# Designing a minibinder for a Jamesmcgillvirus protein

The target is the 3'-5' exoribonuclease Rv2179c-like domain-containing protein from Jamesmcgillvirus.

Target sequence: MMTQNILIHLDIEATCLNPFEAIAWQVGMLYVNHDRLDQVLGEDSWLQGVPINKWDTDTFNWTMLSNSSPEVQNGQHLFPEGGDWILAEHVKALHSWLMACYQNVLTTLGVGDKNIYVMCAHPEYDIIILKRMFNMVGLSLPFFYRNILDNNSYILGLCRGNIAVASAIYATYKRVVGGVAHSAVEDCKRQHTILELASLFGDVATPAQAVEESERWLRHYLGV

Starting binder: MPEPIAWLKVETIIYNDDEGKTARVTITTTFYEDGERTIETELTADSPELRRRAEDSLRRHLS

Predicted complex (target, then binder):
């Protein structure tokens, strides 16, 4: 009897590009039935401000240019200067939230730790940031380490290693859907749609067929 | 009157494929300069089953 496997798309926004220095300020998760990618189960998001003096300047400017969500526009990605922001408390709040989300998934869906697969566009960024931050306060990431997936590698695998096909799917998504993500959860949703396209059209398609099939699918199911 | 100095926002959305029904939980914690904090919650649900799941999620996040 097959046990349900859960895919968690995970995305973070952080204060710099260096995962050994970065502080996560926004985390988004999208839950999907791994064995049935059209079944989206839910989402969770977390946002807590970080003082501007803890940000890399270029990263801050990019965030303000690229991320125009109401939370960012209201300054919720900032902790006011002069306040009593404490890194350890920020990290503990994030960990407590993540554990609650994880337990809800296990309990609600009746699955075990090894049935959870976590997918990141760049796990060497997102996962390292979370592990480093939690380790600083003696806590740990709950995800089973063997079930951490790299989204780009997984998509390339679905395309049978054909880089041109994978590139065509990404490019088609970007051209047809357009726009930018306004939150970490929105990034998860965009990455999941690309994963769905690769699952459907990556295996036997030429790049031209991948473009045609992906565009038709996107216009039909997303109304673009 | 103390001024708010920081916010923590948590949001959960639960999907049910039947008729596109959902539930949503939002928890906003406001931190004030005097060390006080307030917690505001919002819960909406399109069905009794979704409401129960949303309430369980809320309880776990607040525990």
């Amino acid at each position: 009897m097959m046990t349900q496997n859960i895919l968690i798309h995970l995305d973070i926004e952080a204060t710099c590009l260096n995962p050994f220095e970065a502080i996560a300020w926004q985390v988004g998760m999208l839950y999907v039935n791994h064995d049935r990618l059209d079944q989206v189960l839910g989402e969770d998001s977390w946002l807590q401000g970080v003082p501007i003096n803890k940000w890399d300047t270029d990263t801050f400017n990019w965030t303000m240019l690229s991320n125009s969500s109401p939370e960012v526009q209201n300054g919720q990605h900032l902790f006011p200067e002069g306040g009593d922001w404490i890194l350890a408390e920020h990290v503990k709040a994030l960990h407590s939230w993540l554990m609650a989300c994880y337990q809800n998934v296990l309990t609600t869906l009746g699955v075990g730790d090894k049935n959870i697969y976590v997918m990141c566009a760049h796990p060497e960024y997102d996962i390292i940031i979370l592990k480093r931050m939690f380790n600083m306060v003696g806590l740990s990431l709950p995800f089973f380490y063997r079930n951490i997936l790299d989204n780009n590698s997984y998509i390339l695998g679905l395309c049978r290693g054909n880089i041109a096909v994978a590139s065509a799917i990404y490019a088609t998504y970007k051209r047809v859907v357009g726009g930018v993500a306004h939150s970490a959860v929105e990034d998860c949703k965009r990455q999941h749609t690309i994963l769905e396209l690769a699952s459907l059209f990556g295996d036997v398609a030429t790049p031209a067929q991948a473009v045609e099939e992906s565009e038709r699918w996107l216009r039909h199911y997303l109304g673009v | 009157m103390p001024e708010p100095i920081a916010w923590l926002k948590v949001e959960t959305i639960i999907y049910n494929d039947d008729e596109g029904k959902t539930a949503r939980v939002t928890i906003t914690t406001t931190f004030y300069e005097d060390g006080e904090r307030t917690i505001e919650t919002e819960l909406t649900a399109d069905s009794p089953e979704l409401r129960r799941r949303a309430e369980d999620s809320l309880r776990r996040h607040l525990s």

Every structure and binding outcome here is a computed prediction, and nothing is measured.

## Trial 1: W7L

Problem: If the binder carried W7L, would its predicted binding get stronger?

Solution: No, it is predicted to weaken sharply. Binder W7, on the first strand, only grazes target L47, Q48, G49 and Q76, yet with leucine the binder cannot be placed reliably. An aromatic ring may help seat this strand. The starting binder remains the working design.

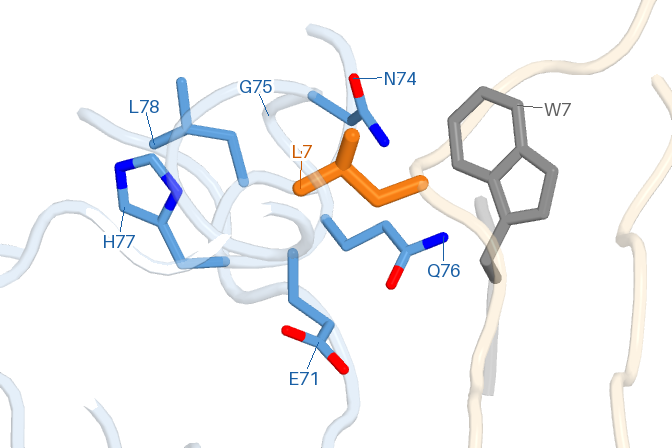
W7L laid onto the earlier pose, with the old side chain gray, the new one orange, and target E71 and N74 through L78 blue. In every panel, a dashed line is a polar contact in that particular model; some don't hold up in repeat predictions, and the text doesn't count them.

## Trial 2: A6L

Problem: Is it true that A6L would leave predicted binding unaffected?

Solution: No, modelled binding drops. Binder A6, on the first strand, rests against target F79, whereas leucine finds no stable partner and the binder sits differently. The spot may have room only for a small side chain, and alanine stays.

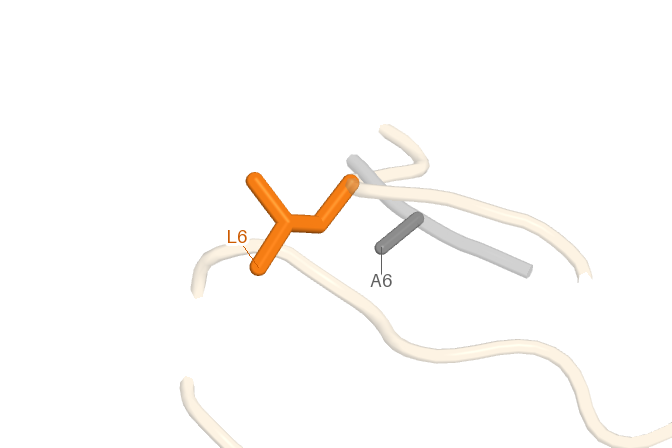
A6L, with the old binder laid onto the new pose and no target residue near enough to draw.

## Trial 3: I13N

Problem: In predicted binding, is I13N an improvement or a regression over the working design?

Solution: A regression. Binder I13 lies against target E43, and their backbones share a hydrogen bond. In the variant's altered pose, asparagine instead pairs with the backbone of target L47 and touches Q48. Asparagine favors strands less than isoleucine does, which may loosen the original pairing. The swap is dropped.

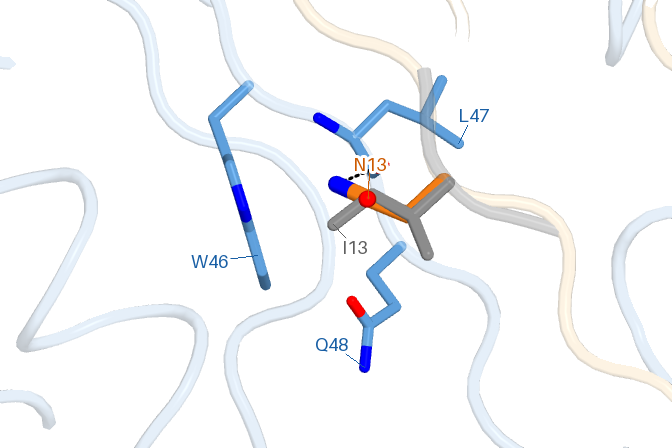
I13N with target W46, L47 and Q48, the old binder laid onto the new pose.

## Trial 4: E11Y

Problem: With E11Y, would the binder be expected to bind more strongly?

Solution: No, predicted binding is far weaker. Binder E11, midway along the first strand, makes a backbone hydrogen bond with target S45. With tyrosine, no dependable arrangement of the complex emerges. The bulky ring may be hard to fit beside the paired strands, and glutamate stays.

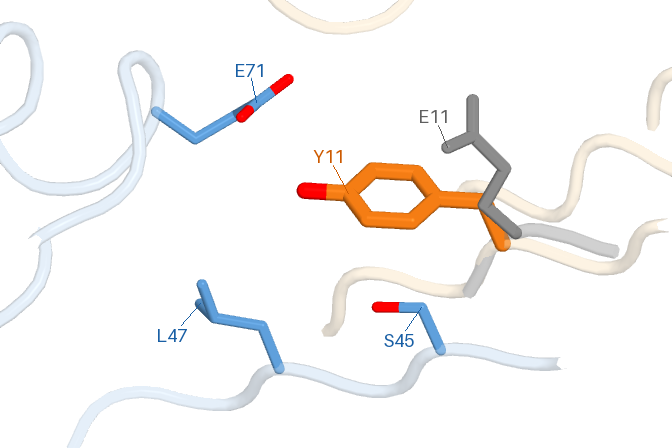
E11Y with target S45, L47 and E71.

## Trial 5: R53Y

Problem: Would R53Y leave modelled binding unchanged?

Solution: No, it falls steeply in the prediction. Binder R53, on the helix, just brushes target T108, while tyrosine brushes target N74 in a different pose. Such faint contacts do not explain so large a loss. The working design keeps arginine.

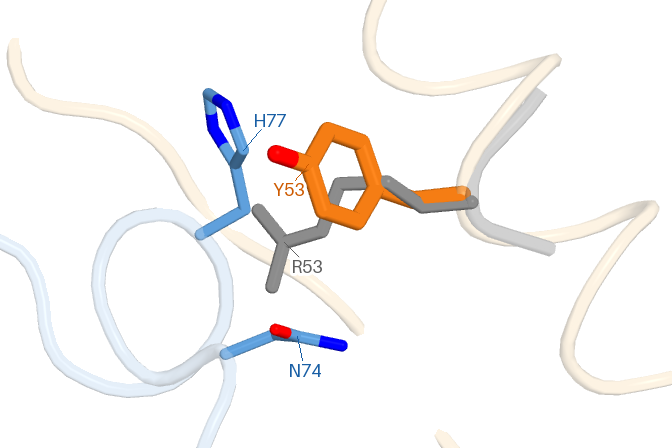
R53Y with target N74 and H77, the old binder laid onto the new pose.

## Trial 6: D17P

Problem: Is D17P a step forward or back in computed binding?

Solution: A step forward. Binder D17, in the loop after the first strand, hardly reaches target Q39 and V40, whereas proline settles against Q39. Proline's ring restricts the backbone and may hold the loop in a shape that suits the target. D17P joins the working design.

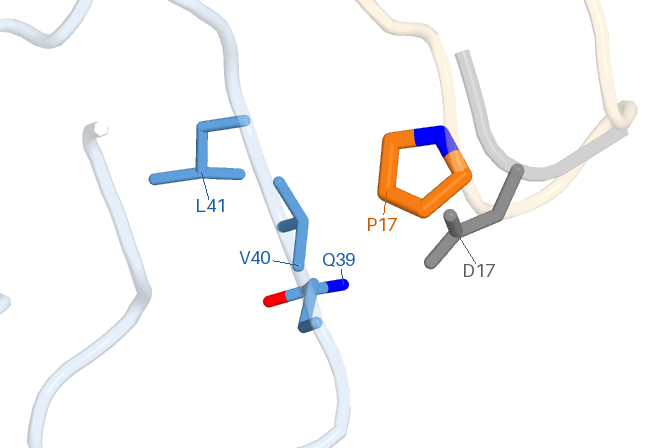
D17P with target Q39, V40 and L41.

## Trial 7: F31I

Problem: If the working design carried F31I, would predicted binding strengthen?

Solution: No, it stays about the same. On the binder's second strand, F31 skims target Q48, and isoleucine skims target F79. Binder I5 and A6 regain their starting contacts with target P80 and F79, without a clear net benefit. Position 31 seems peripheral, and the swap is not kept.

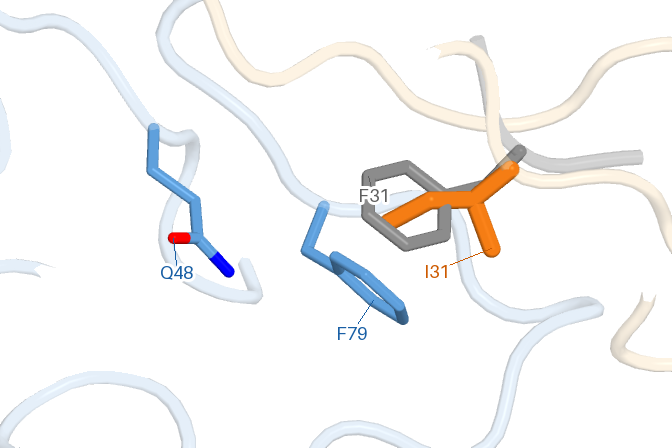
F31I with target Q48 and F79.

## Trial 8: K9R

Problem: Is it true that K9R would leave predicted binding unaffected?

Solution: Yes, essentially unaffected. Lysine and arginine at this first-strand position both form a backbone hydrogen bond with target L47 and a salt bridge with target E71. Either long, positive side chain appears to serve, and lysine stays.

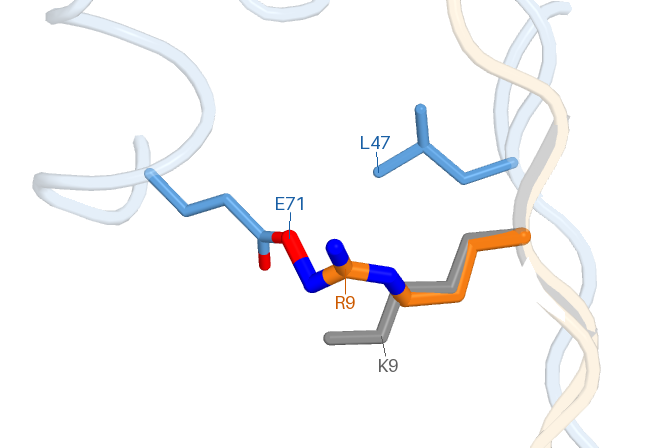
K9R with target L47 and E71.

## Trial 9: W7F

Problem: In modelled binding, is W7F an improvement or a regression?

Solution: An improvement. In the working design, binder W7 now leans on target L47 and E71, while phenylalanine lies against target Q76. Binder I5 and A6 regain contact with target P80 and F79, and binder K9 trades its salt bridge with target E71 for a hydrogen bond to Q76.

Given the leucine result, this site plausibly prefers a flat aromatic face, with the smaller ring letting the strand settle better. W7F is carried forward alongside D17P.

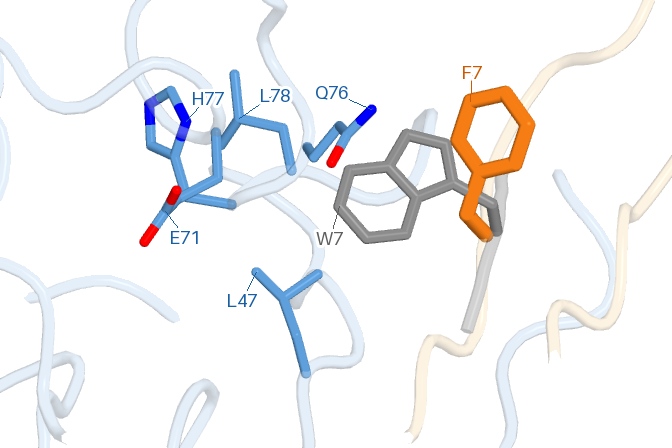
W7F with target L47, E71, Q76, H77 and L78.

## Trial 10: V10L

Problem: Would adding V10L make predicted binding stronger?

Solution: No, it is expected to weaken instead. Binder V10, on the first strand, nestles against target W97. Leucine reaches both W46 and W97 of the target, but the salt bridge from binder R37 to target D84 disappears. Compact, strand-favoring valine may fit better despite touching less, and it stays.

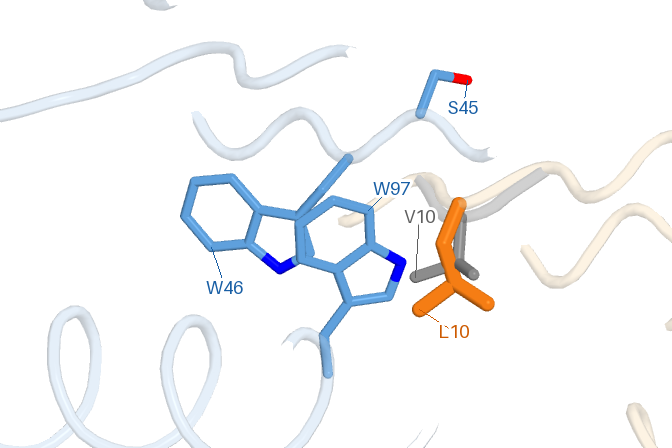
V10L with target S45, W46 and W97.

## Trial 11: I13H

Problem: Does I13H leave computed binding where it is?

Solution: Yes, essentially. Like isoleucine, histidine sits against target E43 and keeps the backbone hydrogen bond to it. Read alongside I13N, this suggests that binder position 13 accepts some polarity provided the strand pairing survives. The working design keeps isoleucine.

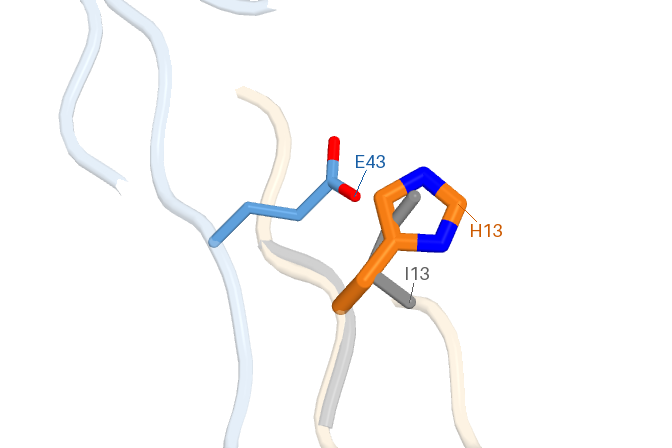
I13H with target E43.

## Trial 12: P17I

Problem: For predicted binding, is P17I a gain or a loss against the working design?

Solution: A large loss. Binder P17 rests on target Q39, whereas isoleucine scarcely meets target V40. Binder K9 also loses its hydrogen bond to target Q76, binder Y15 its packing against target E43, and binder R37 its salt bridge with target D84. These scattered losses fit the idea that a stiff loop steadies the wider interface. Proline stays.

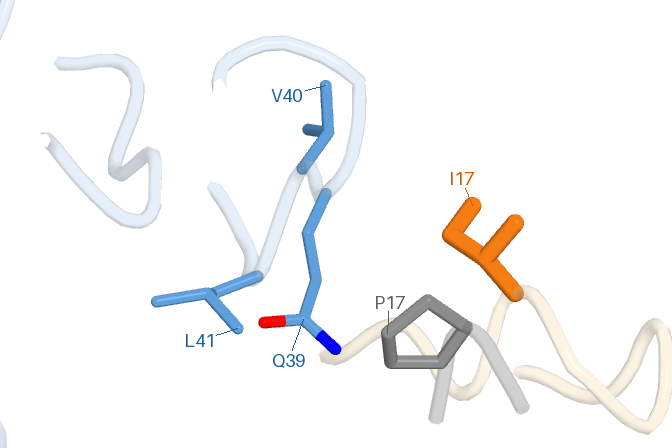
P17I with target Q39, V40 and L41.

## Trial 13: R60F

Problem: If the binder carried R60F, would modelled binding get stronger?

Solution: No, it remains about level. Binder R60, on the helix, lies along target A100, Q103 and N104 and hydrogen bonds to N104. Phenylalanine covers the same residues plus target T107, but that hydrogen bond goes, as does the one from binder S57 to target N104. Extra packing may offset the lost polar contacts. The swap is not adopted.

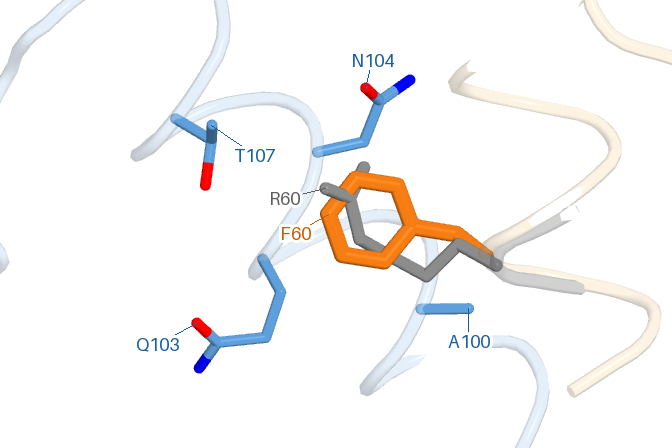
R60F with target A100, Q103, N104 and T107.

## Trial 14: S57Y

Problem: Is it true that S57Y would make no difference to predicted binding?

Solution: No, a steep drop is predicted. Binder S57, on the helix, hydrogen bonds to target N104, whereas tyrosine bonds to target D44. Binder T12 stops resting against target D44 and bonds to the backbone of target E43. Binder K9 loses its bond to target Q76, and binder F31 its packing against target F79. The large ring probably crowds the interface, and serine stays.

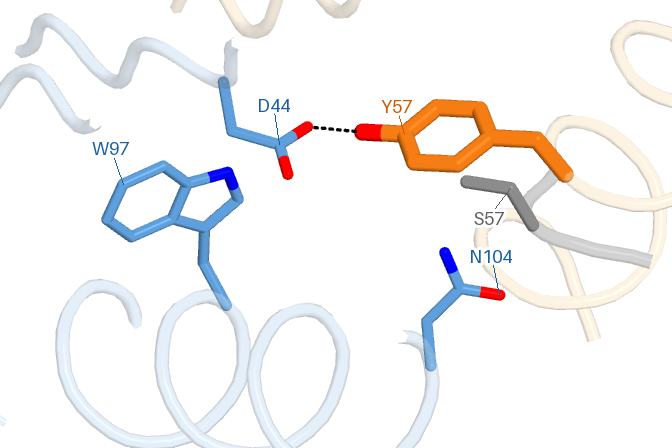
S57Y with target D44, W97 and N104.

## Trial 15: E11K

Problem: In computed binding, is E11K an improvement or a regression?

Solution: Neither; it performs on par. Lysine preserves the backbone hydrogen bond with target S45, although binder Y15 no longer lies snugly against target E43. Since a charge reversal is tolerated and tyrosine is not, shape or flexibility may matter more here than charge. Glutamate stays.

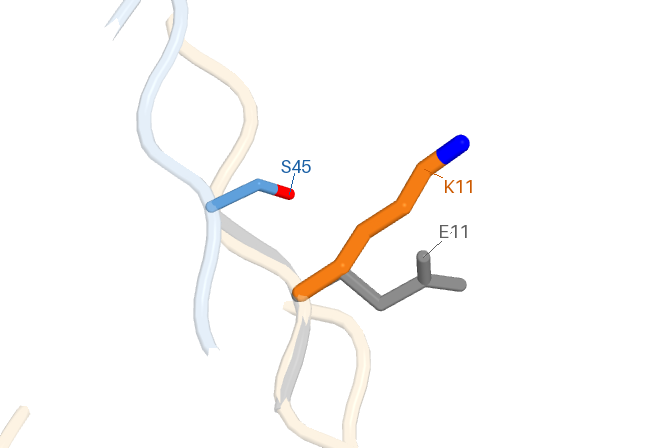
E11K with target S45.

## Trial 16: L8E

Problem: Would L8E strengthen the binder's predicted hold on the target?

Solution: No, it stays much the same. Binder L8, on the first strand, sits against target W46 and Q48. Glutamate keeps both contacts and adds a hydrogen bond to W46, while binder R37 loses its salt bridge with target D84. The changes may cancel, and leucine is retained.

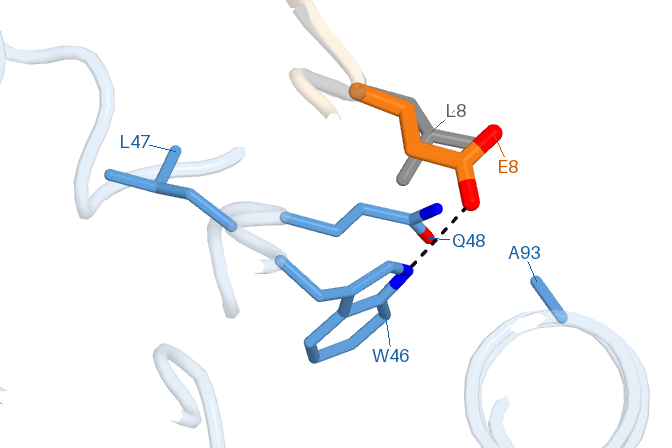
L8E with target W46, L47, Q48 and A93.

## Trial 17: S57F

Problem: Would modelled binding be unaffected by S57F?

Solution: No, it is predicted to fall a long way. Phenylalanine cannot make serine's hydrogen bond to target N104 and only grazes target D44. Binder T12 again gives up its packing on target D44 and bonds to the E43 backbone, while binder Y15 loses its packing against target E43. Both aromatic swaps fare badly, with or without a hydroxyl, which points to bulk as the likely cause. Serine stays.

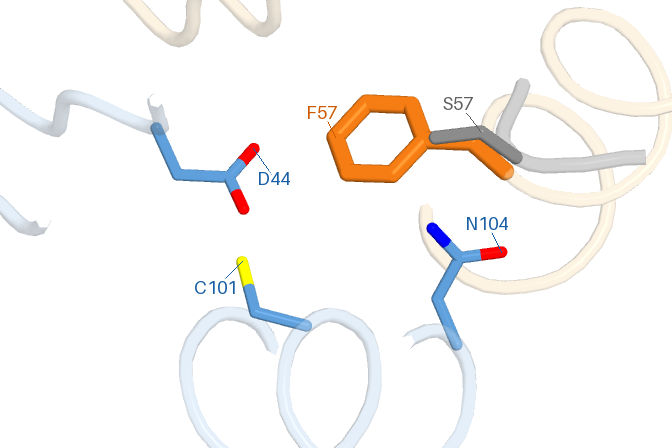
S57F with target D44, C101 and N104.

## The final design

The best design overall carries W7F+D17P. It is predicted to bind far better than the starting binder, and its interface is modelled with confidence.

Final binder: MPEPIAFLKVETIIYNPDEGKTARVTITTTFYEDGERTIETELTADSPELRRRAEDSLRRHLS

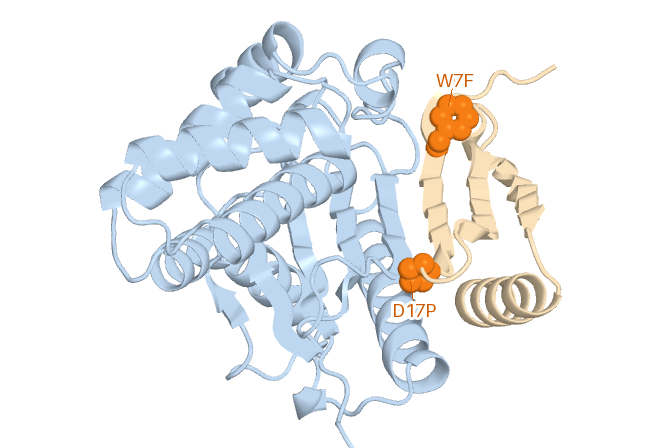
The whole final complex, with the target pale blue, the binder pale orange and the W7F+D17P side chains as orange spheres.

## What this target wants from a binder

The predictions favor a binder strand that pairs with a target strand, with backbone hydrogen bonds from binder K9, E11, I13 and Y15 to target L47, S45, E43 and L41, respectively. Several binder side chains have some freedom: leucine or glutamate at 8, lysine or arginine at 9, glutamate or lysine at 11, and isoleucine or histidine at 13.

Other positions look more selective. The models prefer a small alanine at binder position 6 against target F79, phenylalanine at 7 against target Q76, compact valine at 10 against target W97, and a rigid proline at 17 beside target Q39.

On the binder's helix, they favor a small hydrogen-bonding serine at 57 facing target N104, arginine at 53 by target T108, and arginine or phenylalanine at 60 along the target helix. Binder H61 meets target W97 and A100, but like binder I5, T12, Y15 and R37, it is never swapped, so its preferences remain unknown.

The predictions argue against leucine at binder positions 6, 7 and 10, asparagine at 13, isoleucine at 17, tyrosine at 11 and 53, and bulky aromatic rings at 57.